Student: The target is an oxidoreductase from Dietzia: MALFGRRKSNSKYDGGRPISPEDLEHFRTWCATRAGIDGYVEPATVVNPVSLLLVDILGEYTRRPIGSWDAADRLGRELGFAVYAADETGYPRRMRERDEAMRLKQKRERRERMREEMRRLEQERNER

The starting design is a 63-residue minibinder: SNPDIEVKVKKMGDKYLVDLKIDGYKKRFPIPEERAEKALELTTHPILKRIFRKILEAIKEVQ

A model of the two together, with the target as the first chain:
């Protein structure tokens, strides 16, 4: 259990918008079928509110606004995840590795579709 | 792909402490048996389904 990532409330993690019922249900539903979840509280910026990002064992993630660190921490106790400060711990390597794997897969698939289209066009040209 | 999945559990009060290894990544987390059962029923992701199946098998072995 990584309790050292938990922080006492301070102003950059407070004053967010209370989580909507829709977003709360989203987190509950998202967590119910996943394993190895960690939570990351993201401080407010000029353009984005305080938010909670959850990451599962596979590196898949979801993100929604949340009101405060304390709200995220309470949700983590309910749903079974530890909470970390994103700007202090960074994000887990499994997130970046999954994003890179998905990017490479999409690139391969795009190339394959392009090769198939080029073969189709060449066949049409040769037919007449 | 088809990752290697290893699961061990230890009873911890009314929950189980899960040691999960998947393709070299390791994670330890607590889970009530009831939550694992519900997750297996509801998840459609094949890798997650395999994980929860192995968790429940491991729980059965330590009961």
């Amino acid at each position: 259990m990584a309790l050292f990532g938990r922080r006492k409330s301070n102003s950059k993690y407070d004053g967010g918008r209370p989580i909507s019922p829709e977003d709360l249900e989203h987190f509950r539903t998202w967590c119910a079928t996943r394993a190895g979840i960690d939570g990351y509280v993201e401080p407010a910026t000029v353009v984005n509110p305080v938010s909670l990002l959850l990451v599962d064992i596979l590196g898949e993630y979801t993100r929604r606004p949340i009101g405060s660190w304390d709200a995220a921490d309470r949700l983590g106790r309910e749903l079974g995840f530890a909470v970390y400060a994103a700007d202090e711990t960074g994000y887990p390597r499994r997130m970046r590795e999954r994003d890179e794997a998905m990017r490479l897969k999409q690139k391969r698939e795009r190339r394959e579709r392009m090769r198939e289209e080029m073969r189709r066009l060449e066949q049409e040209r040769n037919e007449r | 792909s088809n990752p290697d999945i290893e699961v061990k559990v230890k009873k911890m009060g009314d929950k189980y402490l899960v040691d999960l290894k998947i393709d070299g990544y390791k994670k330890r987390f607590p889970i009530p048996e009831e939550r694992a059962e519900k997750a297996l029923e509801l998840t459609t992701h094949p890798i997650l389904k395999r994980i929860f199946r192995k968790i429940l098998e491991a729980i059965k072995e330590v009961q």

Where do they meet?

Tutor: Around target residues C31 to D38, running from helix through loop to strand, and the target's I57–L58 loop, flanked by D56 and E60. Its helical L79, R93, R94 and E97 complete the site. All structures and outcomes here come from computation, not measurement.

Student: The first variant has I22->R, L42->I and F52->M. Binder I22 rests on target I57, L42 grazes target T33, and F52 covers target T33 to A35. What happens?

Tutor: It is predicted to impair binding severely, with no reliable placement. Arginine may be a poor partner for the nonpolar I57.

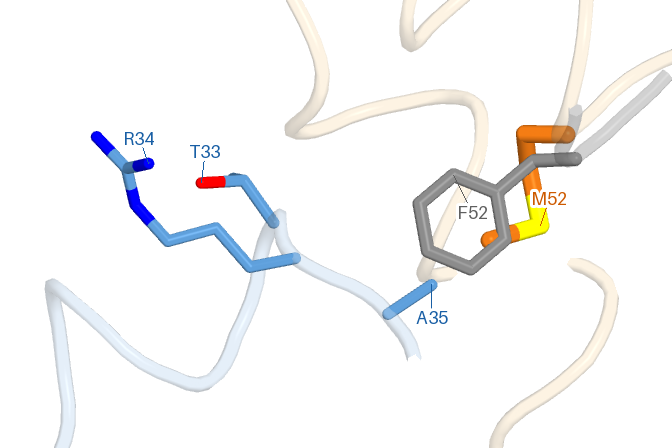
F52->M overlaid on the earlier pose by target T33, R34 and A35, with the old side chain gray, the new orange and the target blue. Here and below, any dashes link polar atoms that lie close in one sampled model; the text follows the consensus of the predictions, so the two can differ.

Student: And L20->R, I22->L and T43->S? L20 and I22 touch target I57, and T43 meets target T33.

Tutor: That is computed to be strongly unfavorable. The pose is uncertain, but charge beside I57 is again a suspect.

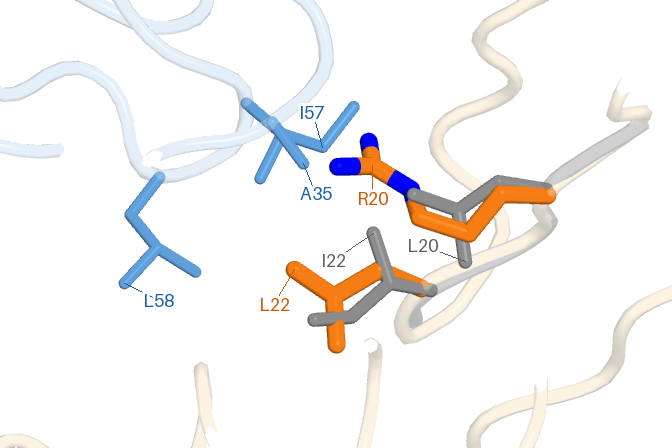
L20->R and I22->L on the earlier pose, near target I57 and L58.

Student: What about K27->Q, A39->G and L48->E? K27 forms a salt bridge with target D38, A39 brushes target A32 and T33, and L48 lies against target R34 and L58.

Tutor: They are predicted to destabilize the complex greatly, leaving no dependable pose. Desolvating a glutamate at 48 could be costly.

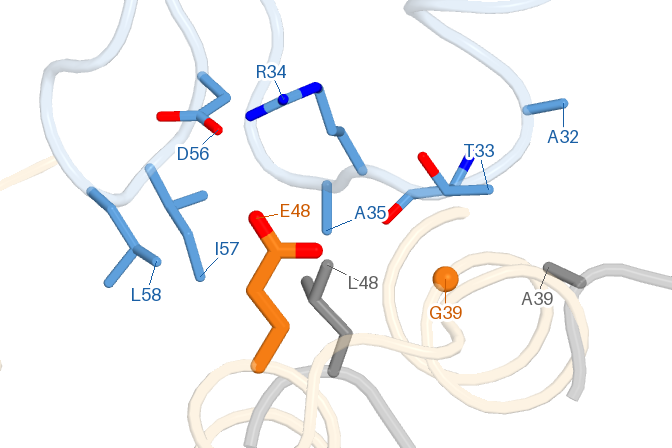
L48->E and A39->G with target A32 to A35 and D56 to L58.

Student: Next come T44->K, L48->M and F52->W. T44 has no lasting contact, while L48 and F52, in the second helix, together cover target T33 to A35 and L58.

Tutor: This variant is predicted to improve binding and becomes the baseline. M48 additionally reaches target A35 and D56, and W52 adds a hydrogen bond to the target's T33 backbone. K44 stays free, and binder H45 leaves target L58. Flexible methionine and tryptophan's ring NH plausibly help, though neither swap is isolated.

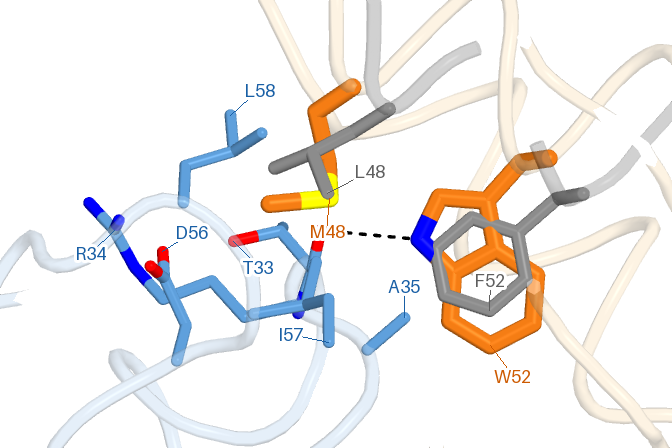
L48->M and F52->W against target T33 to A35, D56 and L58.

Student: From there, K27->R, A39->S and L42->F? K27 meets target G36 and D38, and the others skim target T33.

Tutor: The set is computed to be unfavorable. S39 hydrogen-bonds to the target's A32 backbone. R27 keeps the salt bridge but approaches target R94, so repulsion may outweigh the gain.

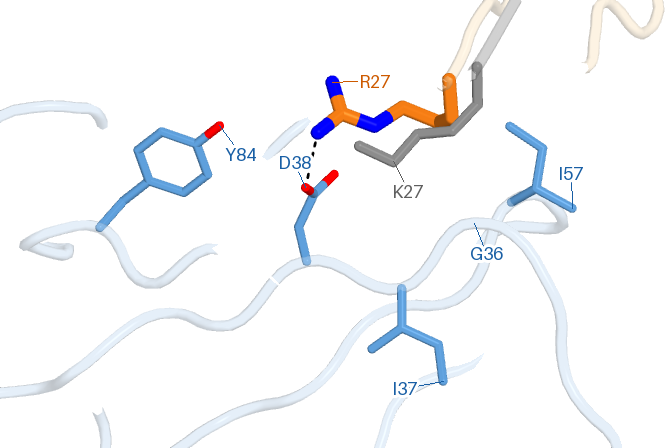
K27->R beside target G36, D38 and I57.

Student: How about K27->E, F29->V and A39->G? F29, on the same strand as K27, lies over target A35 and G36.

Tutor: These are predicted to impair binding sharply. No trustworthy pose emerges, but glutamate would presumably repel target D38.

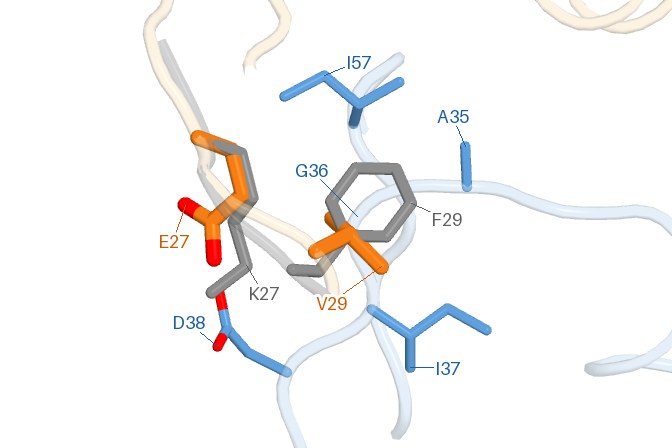
K27->E and F29->V on the earlier pose, by target A35, G36 and D38.

Student: And R35->M, L42->S and M48->D? Binder R35 hydrogen-bonds to the target backbone at C31, A32 and R34, while M48 spans both target loops.

Tutor: The result is computed to be highly unfavorable, without a credible pose. Methionine's side chain cannot donate those bonds, and aspartate probably suits position 48 poorly.

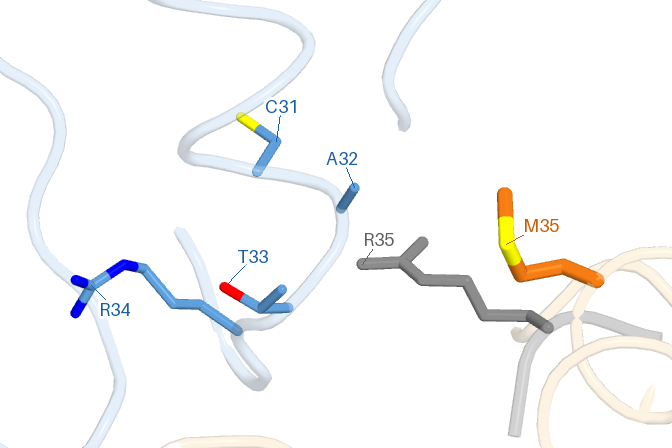
R35->M on the earlier pose, with target C31 to R34.

Student: What of L20->H, R35->D and M48->E? They change those same R35 and M48 contacts, plus one with target I57.

Tutor: Together they are predicted to destabilize the complex severely. Placement is unresolved, though acids near backbone carbonyls and target D56 are likely liabilities.

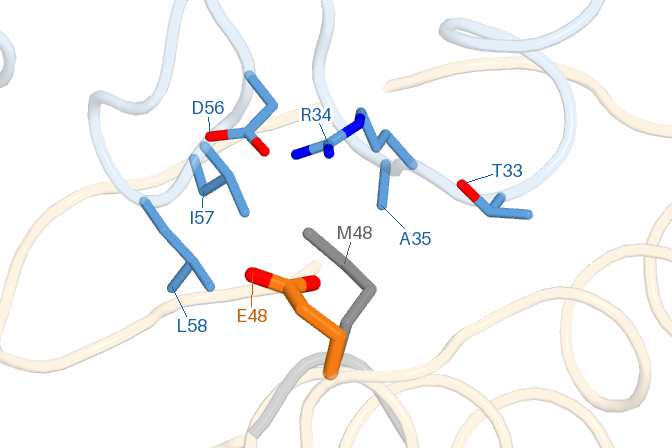
M48->E on the earlier pose, among target R34, D56 and L58.

Student: Then Y25->R, R35->W and A39->Y? Y25 leans on target R94 and hydrogen-bonds to target E97, and the others face target A32.

Tutor: This is predicted to impair binding greatly. R25 gains a salt bridge to E97 and Y39 contacts A32, but W35 holds nothing steadily. Losing R35's hydrogen bonds may cost more than the new contacts repay.

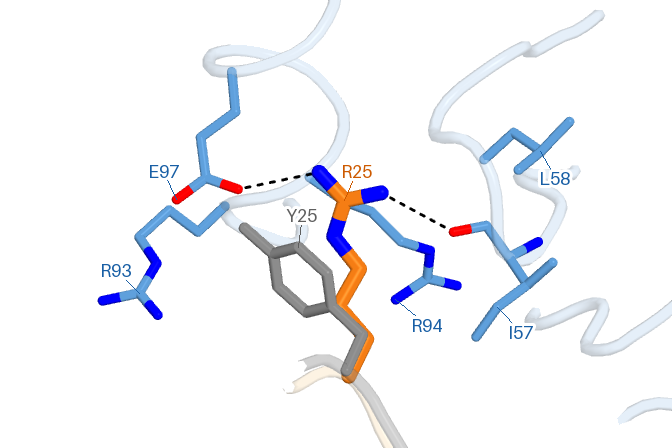
Y25->R near target I57, R94 and E97.

Student: What about V9->A, I22->V and H45->N? V9 has no stable contact, I22 touches target I57, and H45 hydrogen-bonds to target E60.

Tutor: They are predicted to stabilize the complex, giving a new baseline. V22 retains I57, N45 only grazes target L58 and E60, and A9 remains unengaged. Binder I51 now meets L58, while F29 loosens from target A35 and G36. The binder may settle differently, but the contacts don't clearly explain the gain.

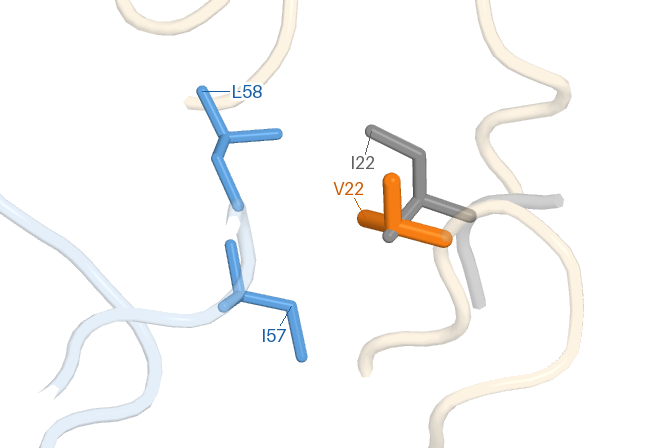
I22->V beside target I57 and L58.

Student: Now K27->L, R35->P and A39->L? K27 pairs with target D38, R35 now just brushes target C31 and L79, and A39 skims target A32 and T33.

Tutor: That combination is computed to be very unfavorable. L27 loses the salt bridge, P35 has no steady partner, and L39 meets T33. Proline may distort the first helix, so L27 need not be responsible.

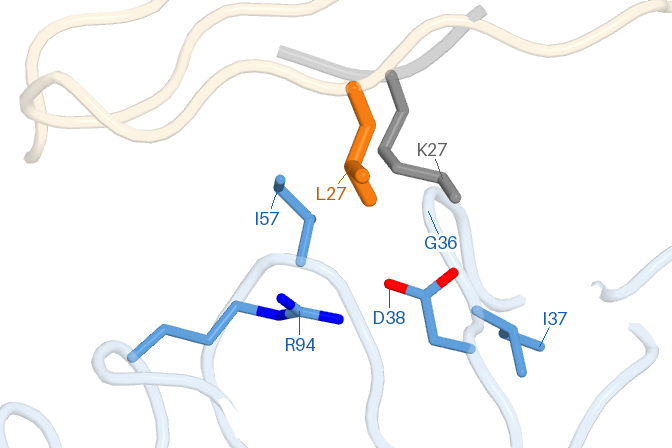
K27->L with target G36, D38 and I57.

Student: And Y25->P, F29->I and M48->I? Y25 holds target R94 and E97, F29 grazes target A35 and G36, and M48 bridges the loops.

Tutor: They are predicted to destabilize the complex drastically, with no convincing pose. Proline could disrupt the third strand's backbone hydrogen bonding.

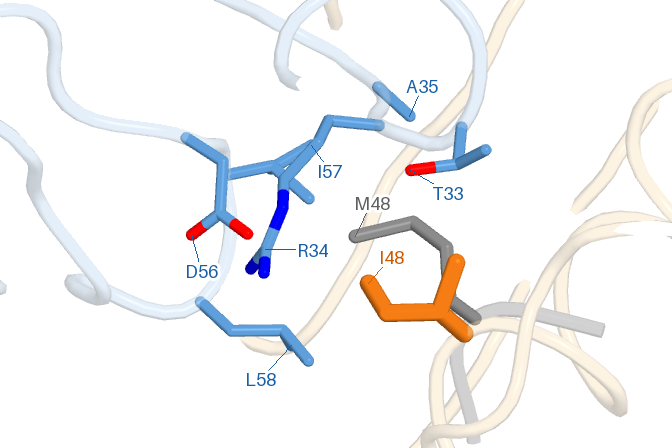
M48->I amid target R34, A35, D56 and L58.

Student: Next are L20->I, F29->Y and A39->P. L20 contacts target I57, while the others touch the target's A32 to G36 stretch lightly.

Tutor: This variant is predicted to impair binding heavily. I20 keeps I57 and Y29 hydrogen-bonds to the target's G36 backbone, but binder K27 loses I57. A helical proline is again a plausible cause.

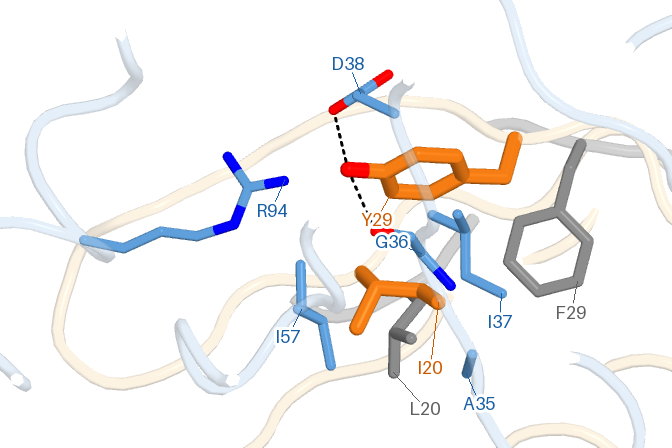
F29->Y and L20->I by target G36 and I57.

Student: What about K27->L, T43->N and M48->W? K27 pairs with target D38, T43 rests on target T33, and M48 touches target R34, A35, D56 and L58.

Tutor: Predicted binding is essentially unchanged, so the baseline stays. N43 hydrogen-bonds to the T33 backbone and W48 to D56. However, the salt bridge goes, L20 leaves target I57, and W52 leaves R34 and A35. Gains and losses may cancel.

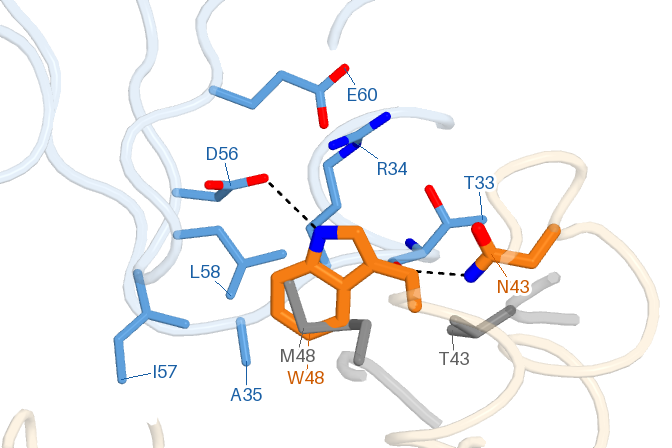
M48->W and T43->N with target T33, R34, D56 and L58.

Student: And K27->A, K38->A and M48->E? Binder K38 has no regular partner, while K27 and M48 have those just described.

Tutor: These are computed to be strongly unfavorable, and the pose is undetermined. Every variant with an acid at 48 shares that fate, suggesting the charge is unwelcome.

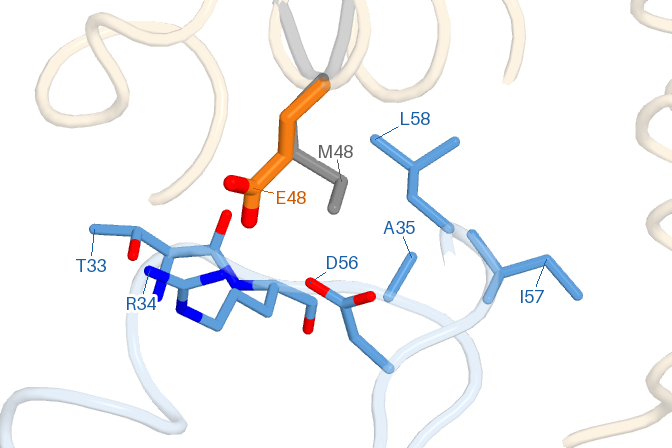
M48->E on the earlier pose, facing target R34, D56 and L58.

Student: How about A39->S, M48->F and W52->R? A39 skims target A32, M48 spans the loops, and W52 covers target T33 to A35.

Tutor: They are predicted to impair binding severely. No firm pose results, but arginine probably cannot replace tryptophan's broad ring.

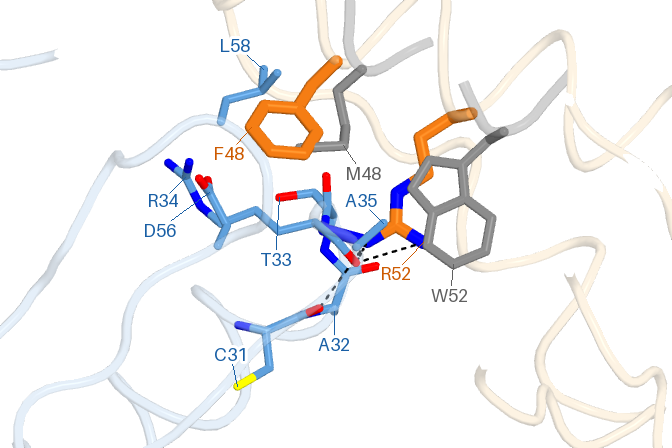
M48->F and W52->R near target T33 to A35 and L58.

Student: And F29->V, A39->S and N45->L? These lightly touch the target at A35 and G36, A32 and T33, and L58 and E60, respectively.

Tutor: The variant is predicted to destabilize the complex. S39 hydrogen-bonds to the A32 backbone and L45 grazes target R34 and E60, but V29 loses touch and K27 leaves target I57. The F29 ring may support its neighbors.

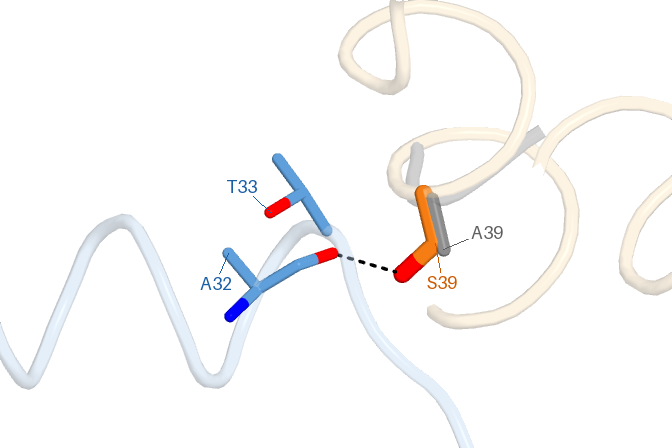
A39->S beside target A32 and T33.

Student: Which design is best overall?

Tutor: The one carrying V9->A, I22->V, T44->K, H45->N, L48->M and F52->W. Its interface is confidently modelled, and it is predicted to improve binding greatly over the start: SNPDIEVKAKKMGDKYLVDLKVDGYKKRFPIPEERAEKALELTKNPIMKRIWRKILEAIKEVQ

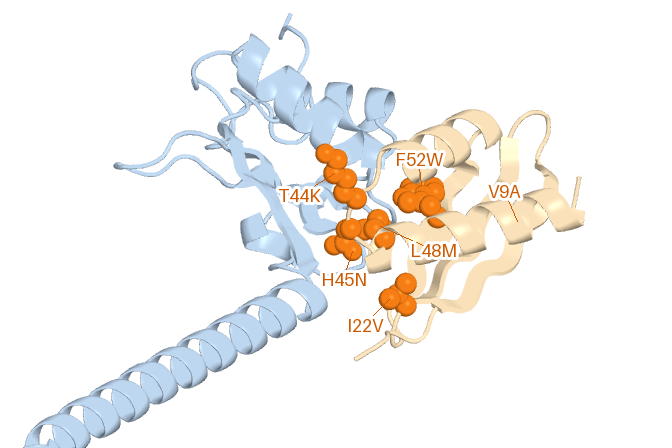
The final complex, target pale blue and binder pale orange, with changed side chains as orange spheres.

Student: So what does this target want?

Tutor: The predictions favor nonpolar cover: binder L20 and V22 on target I57, and I47, M48 and I51 on target L58. Position 48 suits an uncharged side chain reaching both loops. Tryptophan at 52 covers target R34 and A35 and bonds to the backbone of target T33, beside binder T43. Binder Y25 meets target R94 and E97, and K27 pairs with target D38, although other contacts can apparently offset losing that bridge.

Since swaps come in groups, individual blame is inferred. Still, the predictions favor avoiding acids at 48, arginine at 20, 22 or 52, and proline within strands or helices, and keeping existing packing over simply adding a hydrogen bond.